# Minibinder substitutions against an Lrp/AsnC family regulator

The target was an Lrp/AsnC family transcriptional regulator from a Verrucomicrobiota bacterium.

Target sequence: MDSTDLKILALIQNDARVAHATVGERLGLTAPAVHARIKRLEREGIIRGYLTSIDPEAVNQNLLAFVRVTNNATGGAEEKFEAFIREESNILECHDISGEDSYLLKIRVDSPSSLRQLLARIRDFPGVERTVTSISLCTIKESGGPPLARESSAVEETETMIDRSERA

Starting binder sequence: NDDEVVFRARSREQTVALALRFMVILVDDDDDDDDDPEKVSVYVDGNNIYSTFSNGSRVVAEFDGNRARIFRA

In silico complex, binder last:
């Protein structure tokens, strides 16, 4: 991973549909050189995929909740719970958070009724002792990707790391 | 059962509205009916709202300013 790769990642994180020629113009690379770097980043698993950002209100999934689940299960019962979580499309994220043996779930549903039904299914798992639900009233910021290098520093580093064969 | 819902809104009025909207989350699921149980009575005592639902569930909203905690009674 070099600073040119980081600049490419920043541009495609901002707009995955950006043309490789446009990326090349911005970075002083040929389009084939941009394409080759992106393909390598995909093969290496640095680019894990491409996702579409969808307005949840437009698809009637506007109720956002965060649920902490206290789970004292042992002996493999956690595997069944985690398998359920992986299969449930209304559960967008699940994190095993530090502290009191808790999962933190990010949930989107269409209504309080749907949330009740999902929580009831969660409560039915062995070892689930308590749920604490927080309803998101509004989203101030939501970012899907990790922070990447700042452009001004990366420009100076890019000039020292670009192979002559890649230059436009 | 120790389940609860917590939130804080910008005003007491908004907090009350949200509490009433989300109390149903804590009502027991009755597998014989696709519809949510209906709220059949509401009682206010100090900083608390007590609701009873058609399936017998009782839910309390406890307010502290513009914060609320909702739990099963």
């Amino acid at each position: 991973m070099d600073s040119t790769d980081l600049k490419i990642l920043a541009l495609i994180q901002n707009d995955a549909r950006v043309a490789h020629a446009t990326v090349g113009e911005r970075l002083g690379l040929t389009a084939p050189a941009v394409h080759a770097r992106i393909k390598r980043l995909e093969r290496e698993g640095i680019i894990r995929g491409y996702l579409t950002s969808i307005d949840p209100e437009a698809v009637n999934q506007n109720l956002l909740a965060f649920v902490r689940v206290t789970n004292n299960a042992t002996g493999g019962a956690e595997e069944k719970f985690e398998a359920f979580i992986r299969e449930e499309s209304n559960i967008l994220e699940c994190h095993d958070i530090s502290g009191e043996d808790s999962y933190l779930l990010k949930i989107r549903v269409d209504s309080p009724s749907s949330l009740r039904q999902l929580l009831a299914r969660i409560r039915d798992f062995p070892g689930v002792e308590r749920t604490v639900t927080s309803i998101s009233l509004c989203t101030i910021k939501e970012s899907g990707g990790p922070p990447l290098a700042r452009e001004s520093s990366a420009v100076e580093e890019t000039e020292t790391m670009i192979d002559r064969s890649e230059r436009a | 059962n120790d389940d609860e819902v917590v939130f804080r809104a910008r005003s007491r009025e908004q907090t009350v509205a949200l509490a009433l909207r989300f109390m149903v989350i804590l009502v027991d699921d009755d597998d014989d009916d696709d519809d949510d149980p209906e709220k059949v009575s509401v009682y206010v005592d100090g900083n608390n709202i007590y609701s009873t639902f058609s399936n017998g569930s009782r839910v309390v909203a406890e307010f502290d300013g513009n914060r609320a905690r909702i739990f099963r009674a």

All structures and binding effects described here were predicted by computation, not measured.

## The binder's acidic loop and helix

Round 1 introduced V27I and D34L into the starting binder, and predicted binding was about the same. Both loop positions lay at the margin of the interface: V27 grazed the target's R116, and D34 its Q117. I27 also brushed R123 and L34 reached R116, but neither nonpolar side chain found a substantial contact. The starting design was kept.

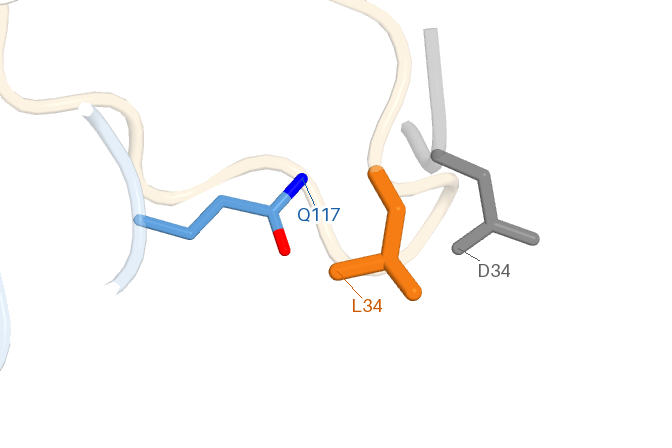
D34L is shown near Q117, with the old side chain in gray, the new one in orange and the target's residues in blue. Here and below, any dashes link polar atoms that lie close in one sampled model; the text goes by what most predictions agree on, which may be fewer bonds.

In round 2, D2G, R21Q and F22L left the calculation indifferent, and none was retained. The binder's F22 had rested against the target's L63, P112 and I135, whereas the smaller leucine reached only P112. G2 lost a backbone hydrogen bond to the target's R130, and position 21 still only skimmed P112. New contacts from the binder's V5 and V6 to the target's I135 may have offset these losses.

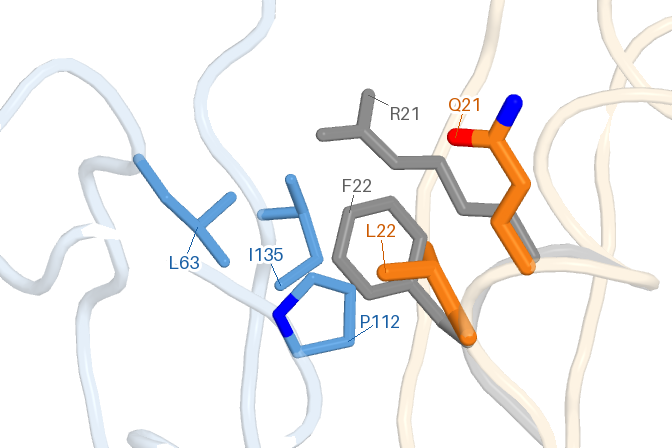
F22L and R21Q are shown with the target's L63, P112 and I135.

## The paired strands and neighboring contacts

The round 3 combination, E4D, I25M and V27I, was strongly disfavored by the calculation. The binder's E4 had formed a salt bridge with the target's R130 and paired through its backbone with T131 and T133, while I25 lay against the target's L115. The variant could not be placed reliably. V27I had been tolerated earlier, which cast suspicion on the shorter aspartate, the more flexible methionine, or both.

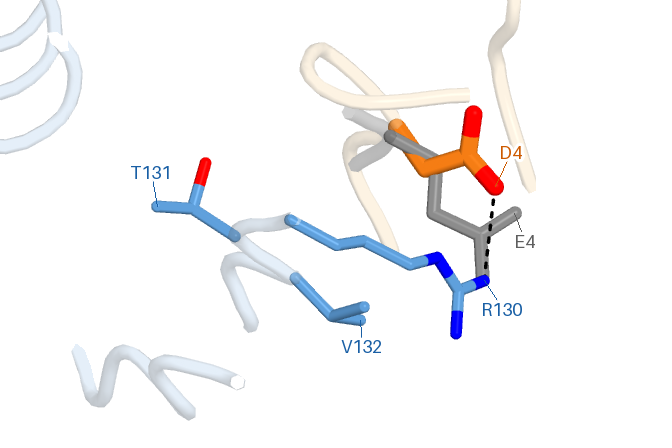
E4D is shown with the target's R130, T131 and V132.

With I25W and D29Q in round 4, predicted binding was much weaker. No dependable binding mode emerged. Tryptophan may have been too bulky for the space beside the target's L115, and neutral glutamine could not reproduce D29's salt bridge with the target's R116, but their effects were not separated.

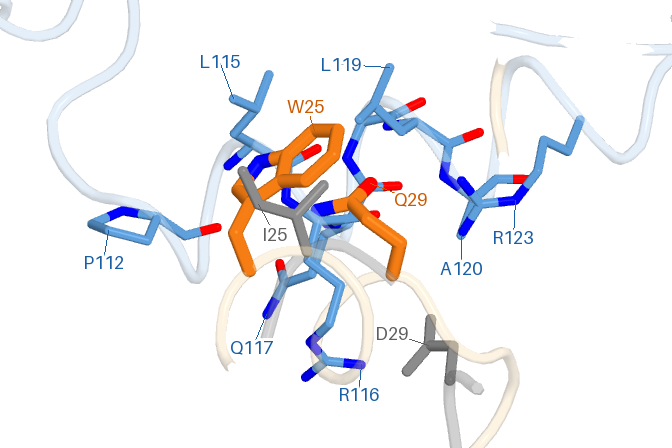
I25W and D29Q, laid onto the earlier design's pose, are shown with target residues including L115, R116 and Q117.

Round 5 tested D2A and R8K, with no appreciable change in predicted binding. A2 stayed against the target's R130 without the earlier backbone hydrogen bond, and K8, like the arginine before it, only grazed the target's L137. The aspartate at position 2 thus appeared dispensable. The starting design remained the best so far.

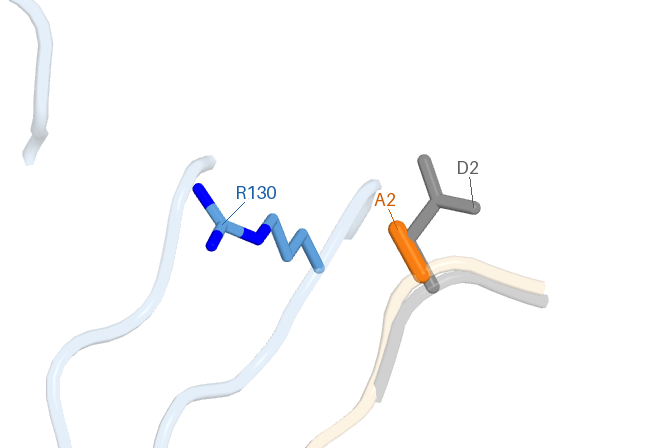
D2A is shown beside the target's R130.

The calculation disfavored E4G and D28Y in round 6. The variant's position on the target was uncertain. Glycine removed the side chain that had met the target's R130 and V132, and its flexibility could have loosened the strand pairing. D28 had only a marginal contact with the target's R116, although an effect of tyrosine there could not be excluded.

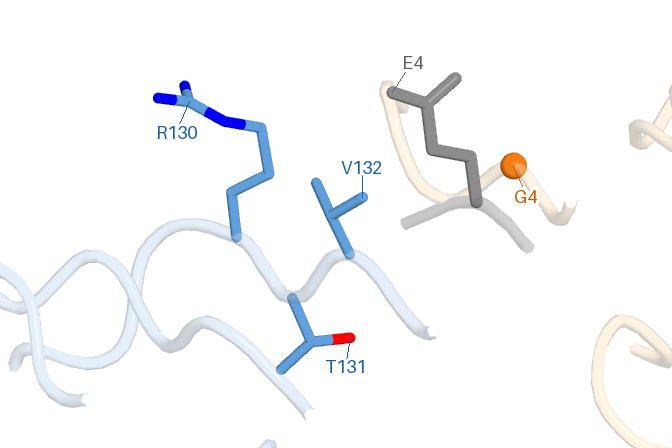
E4G is shown with the target's R130, T131 and V132.

V5F, R21Q and D29F, tried in round 7, gave far weaker predicted binding. No trustworthy complex was obtained. Phenylalanine may have crowded the site where V5 met the target's T133, and valine's branched side chain is also well suited to a strand. D29F removed the charge facing the target's R116, while R21Q had already appeared in a tolerated variant.

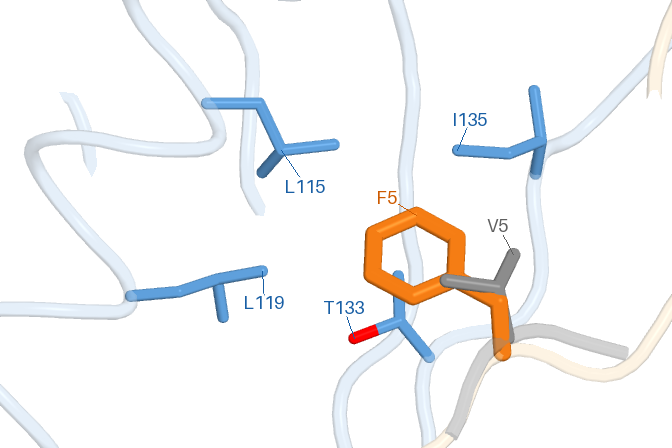
V5F is shown among the target's L115, L119, T133 and I135.

Round 8 combined D2G with V6R, and predicted binding was stronger. R6 preserved the valine's contacts with the target's V132 and S134 and its backbone pairing with T133, while adding hydrogen bonds to S134 and the I135 backbone. Arginine suits such a site because its long stem can lie along a surface and leave a polar tip free. The binder's V5 and F22 gained contact with the target's I135 and L137, respectively, although E4 lost its salt bridge to R130. Since D2G had brought no net gain in round 2, V6R was the likelier contributor. Both were carried forward in the new best design so far.

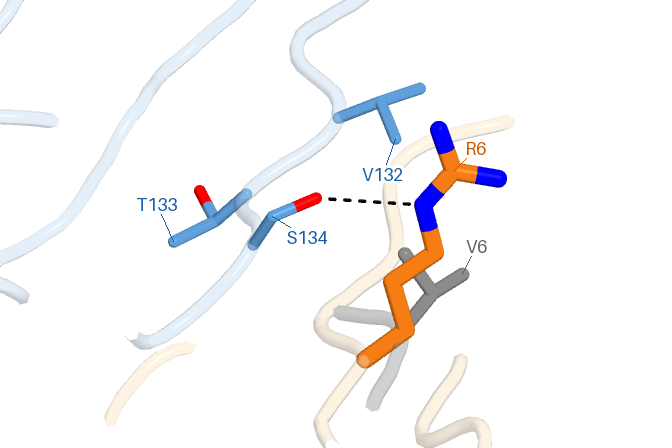
V6R is shown with the target's V132, T133 and S134.

In round 9, D3N, E4K and I25M were heavily disfavored by the calculation. The binder had no well-defined placement. Asparagine could not maintain D3's salt bridge with the target's R123, lysine brought positive charge near the target's R130, and methionine replaced the isoleucine lying against P112 and L115. Any of these could have contributed.

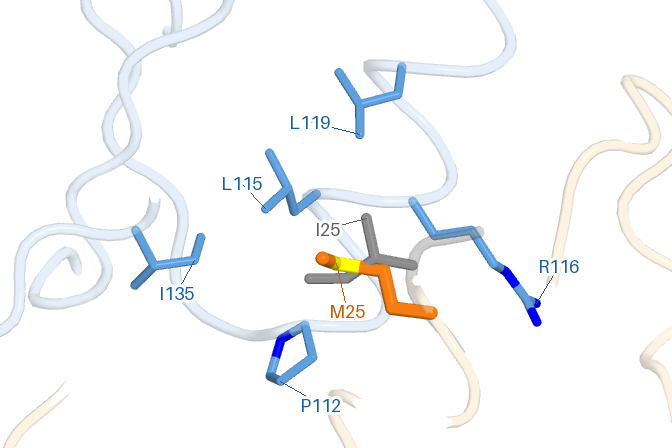
I25M is shown with the target's P112, L115, R116, L119 and I135.

## Around the target's R116 and R123

Predicted binding became much weaker with D30W and R72Q in round 10. The variant could not be positioned with confidence, a result the earlier contacts did not explain. The binder's D30 had no consistent partner on the target, and replacing R72 should have relieved its proximity to the target's like-charged R123.

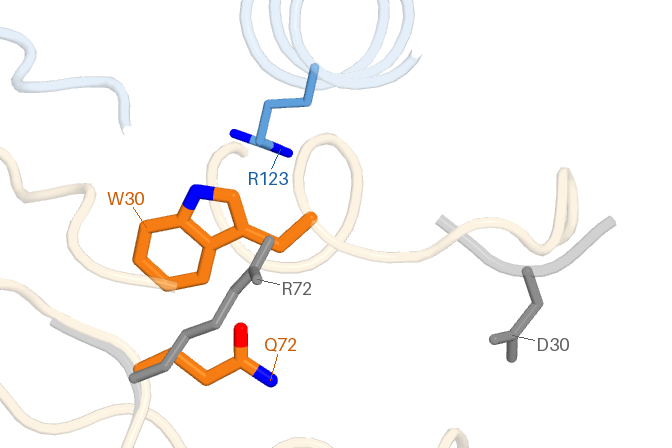
D30W and R72Q, laid onto the earlier design's pose, are shown with the target's R123.

Round 11 paired V27I with P37I and was disfavored by the calculation. Both positions only skirted the target's R116, before and after. However, the binder's D36 lost its hydrogen bond to the target's S113 and its salt bridge to R116, while V24 gained a backbone hydrogen bond to R116. The rigid proline may have been holding its neighbor D36 in place.

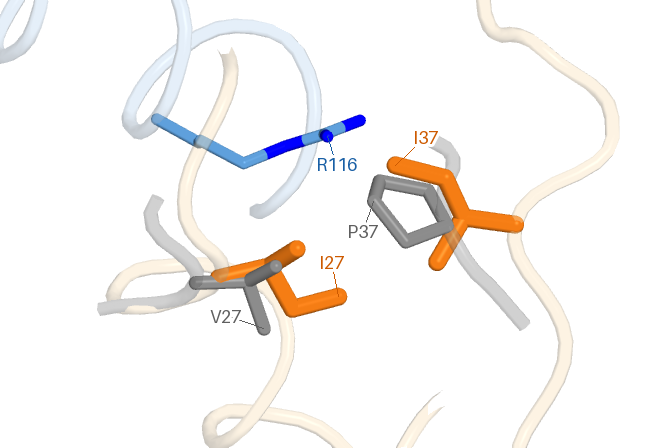
V27I and P37I are shown beside the target's R116.

## The surface around the target's P112 and S113

R21E and F22L made predicted binding far weaker in round 12. The binder's F22 had spanned the target's L63, P112, I135 and L137, but leucine kept only P112, and E21 touched that proline more lightly than arginine had. The reduced hydrophobic coverage was a plausible cause. Because F22L had been tolerated in round 2, any such cost apparently depended on the accompanying residues.

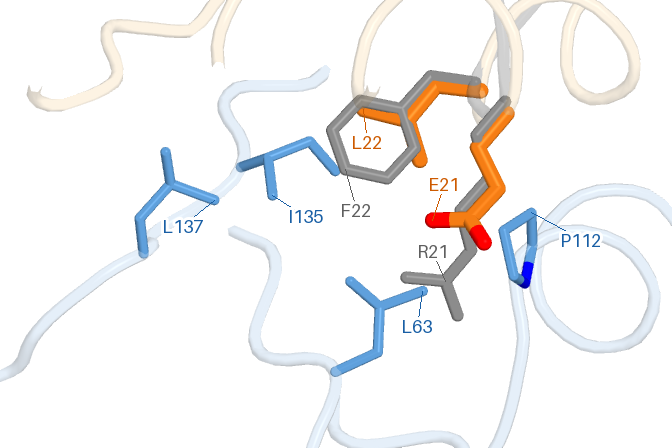
F22L and R21E are shown with the target's L63, P112, I135 and L137.

For F7Y and D36H in round 13, predicted binding was weaker. Y7 remained as peripheral to the target's I135 and L137 as phenylalanine had been. H36 made no lasting target contact, giving up the aspartate's hydrogen bond to S113 and salt bridge to R116. Together with round 11, this suggested that a carboxylate was useful between that hydroxyl and that positive charge.

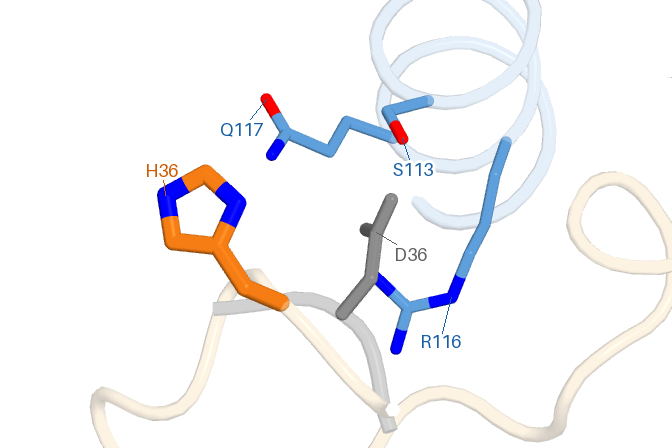
D36H is shown with the target's S113, R116 and Q117.

The calculation strongly disfavored round 14's R21L, I25T and V27I. L21 stayed against the target's P112, and I27 remained marginal. T25 kept the contacts with P112 and L115, and added contact with R116 and a backbone hydrogen bond to R123. Elsewhere, the binder's R6 lost its backbone pairing with the target's I135, and F22 left L137 while gaining L115. The smaller, more polar threonine may have shifted the helix, though these mixed changes did not clearly account for so large an effect.

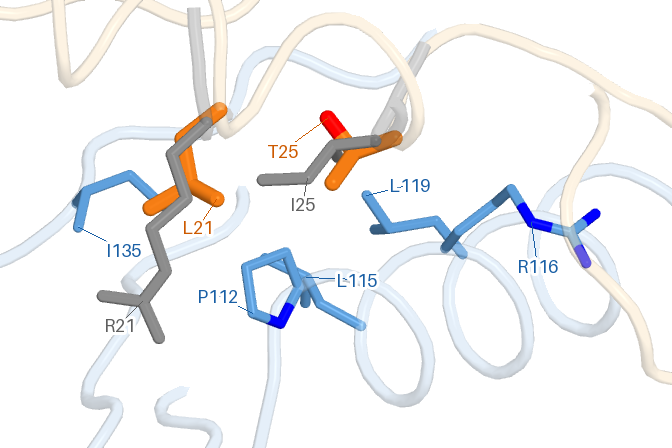
I25T and R21L are shown with the target's P112, L115, R116, L119 and I135.

Round 15 introduced R21E, F22Y and N48R, which the calculation favored. Y22 covered the target's P112, I135 and L137, though not L63 in this model, and E21 lay against P112. R48, like the asparagine it replaced, had no persistent target contact. The contrast with round 12 suggested that E21 was better accommodated beside an aromatic residue than beside leucine, but the contacts did not reveal the source of the gain. All three substitutions entered the best design so far.

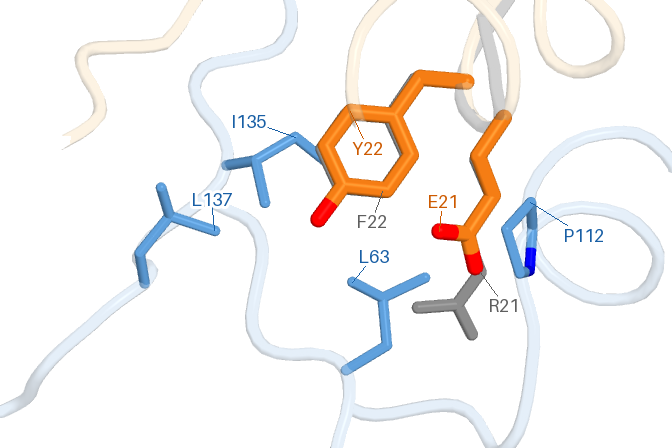
F22Y and R21E are shown with the target's L63, P112, I135 and L137.

## The strand edge and the loop facing R116

V5Q, A9M and R72W led to much weaker predicted binding in round 16. The calculation found no reliable arrangement of the complex. Polar glutamine probably fitted less well than V5 against the target's T133 and I135. A9 had only brushed the target's L137, and R72 had been near its R123, so the effects of the larger nonpolar replacements were unclear.

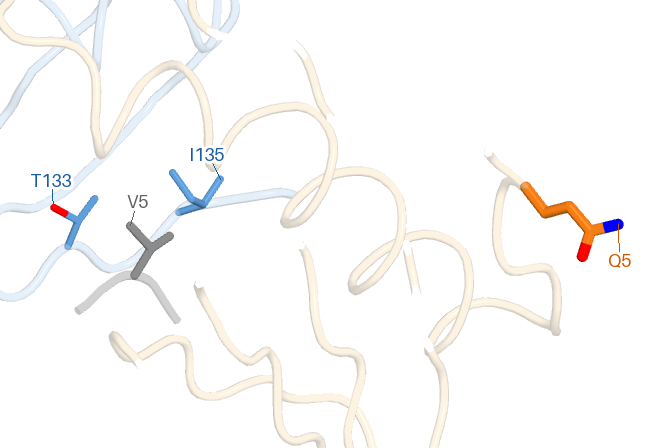
V5Q, laid onto the earlier design's pose, is shown with the target's T133 and I135.

In round 17, Q14E, D28P and D29V yielded stronger predicted binding. V29 exchanged the aspartate's salt bridge for close contact with the target's R116, Q117 and A120. Whereas D28 had only grazed R116, P28 formed a backbone hydrogen bond to it, as did the binder's V27. Proline may have fixed the loop in a suitable shape, with compact valine fitting along the target's helix. Position 14 had no regular target contact before or after. The substitutions were retained together, and their individual contributions remained unresolved.

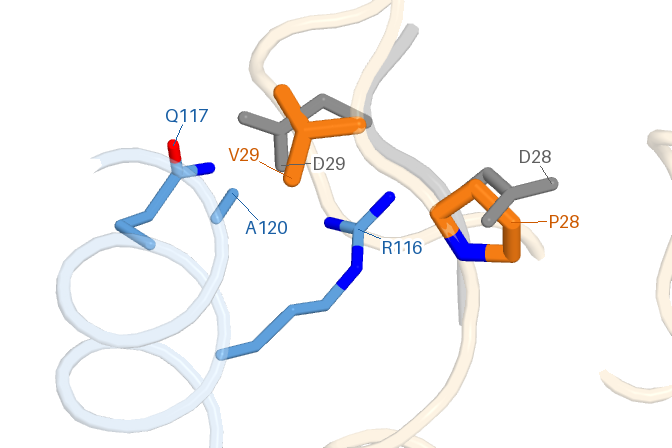
D29V and D28P are shown with the target's R116, Q117 and A120.

## What the target wants from a binder

The round 17 design was the best overall. It carried D2G, V6R, Q14E, R21E, F22Y, D28P, D29V and N48R, and had a confidently modelled interface and far stronger predicted binding than the start.

Final binder sequence: NGDEVRFRARSREETVALALEYMVILVPVDDDDDDDPEKVSVYVDGNRIYSTFSNGSRVVAEFDGNRARIFRA

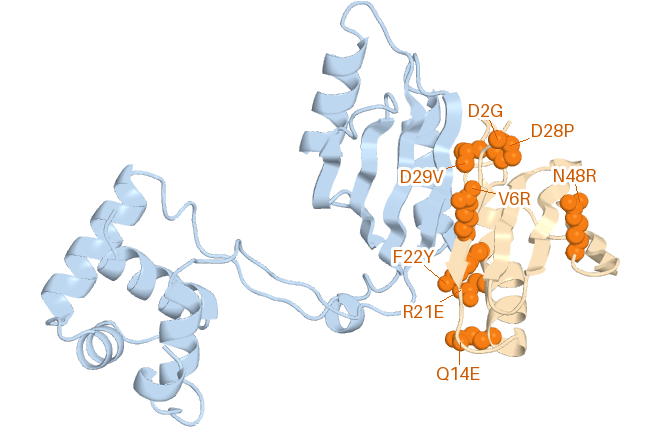
The whole final complex is shown with the target in pale blue, the binder in pale orange and the side chains that differ from the start as orange spheres.

The predictions favored a binder strand paired with the target's T131, T133 and I135. On the binder, this meant an acidic D3 facing R123, glutamate at position 4, a compact valine at 5 and arginine at 6, even though R6 ended up near the target's like-charged R130. Position 2 needed no side chain.

In the binder's helix, the calculation favored an aromatic residue at 22 over the target's L63, P112 and I135, and isoleucine at 25 against P112 and L115. In the loop, it favored P28 and V29 along the target's R116, Q117 and A120, with an acidic D36, followed by proline, engaging S113 and R116. A negative charge at 29 was not required.

Every variant that replaced the binder's E4, V5, I25, D36, P37 or R72 was disfavored, as were those with glutamine or phenylalanine at 29 and the one pairing E21 with L22. These are the changes the predictions suggest avoiding, although each was tested only alongside other substitutions.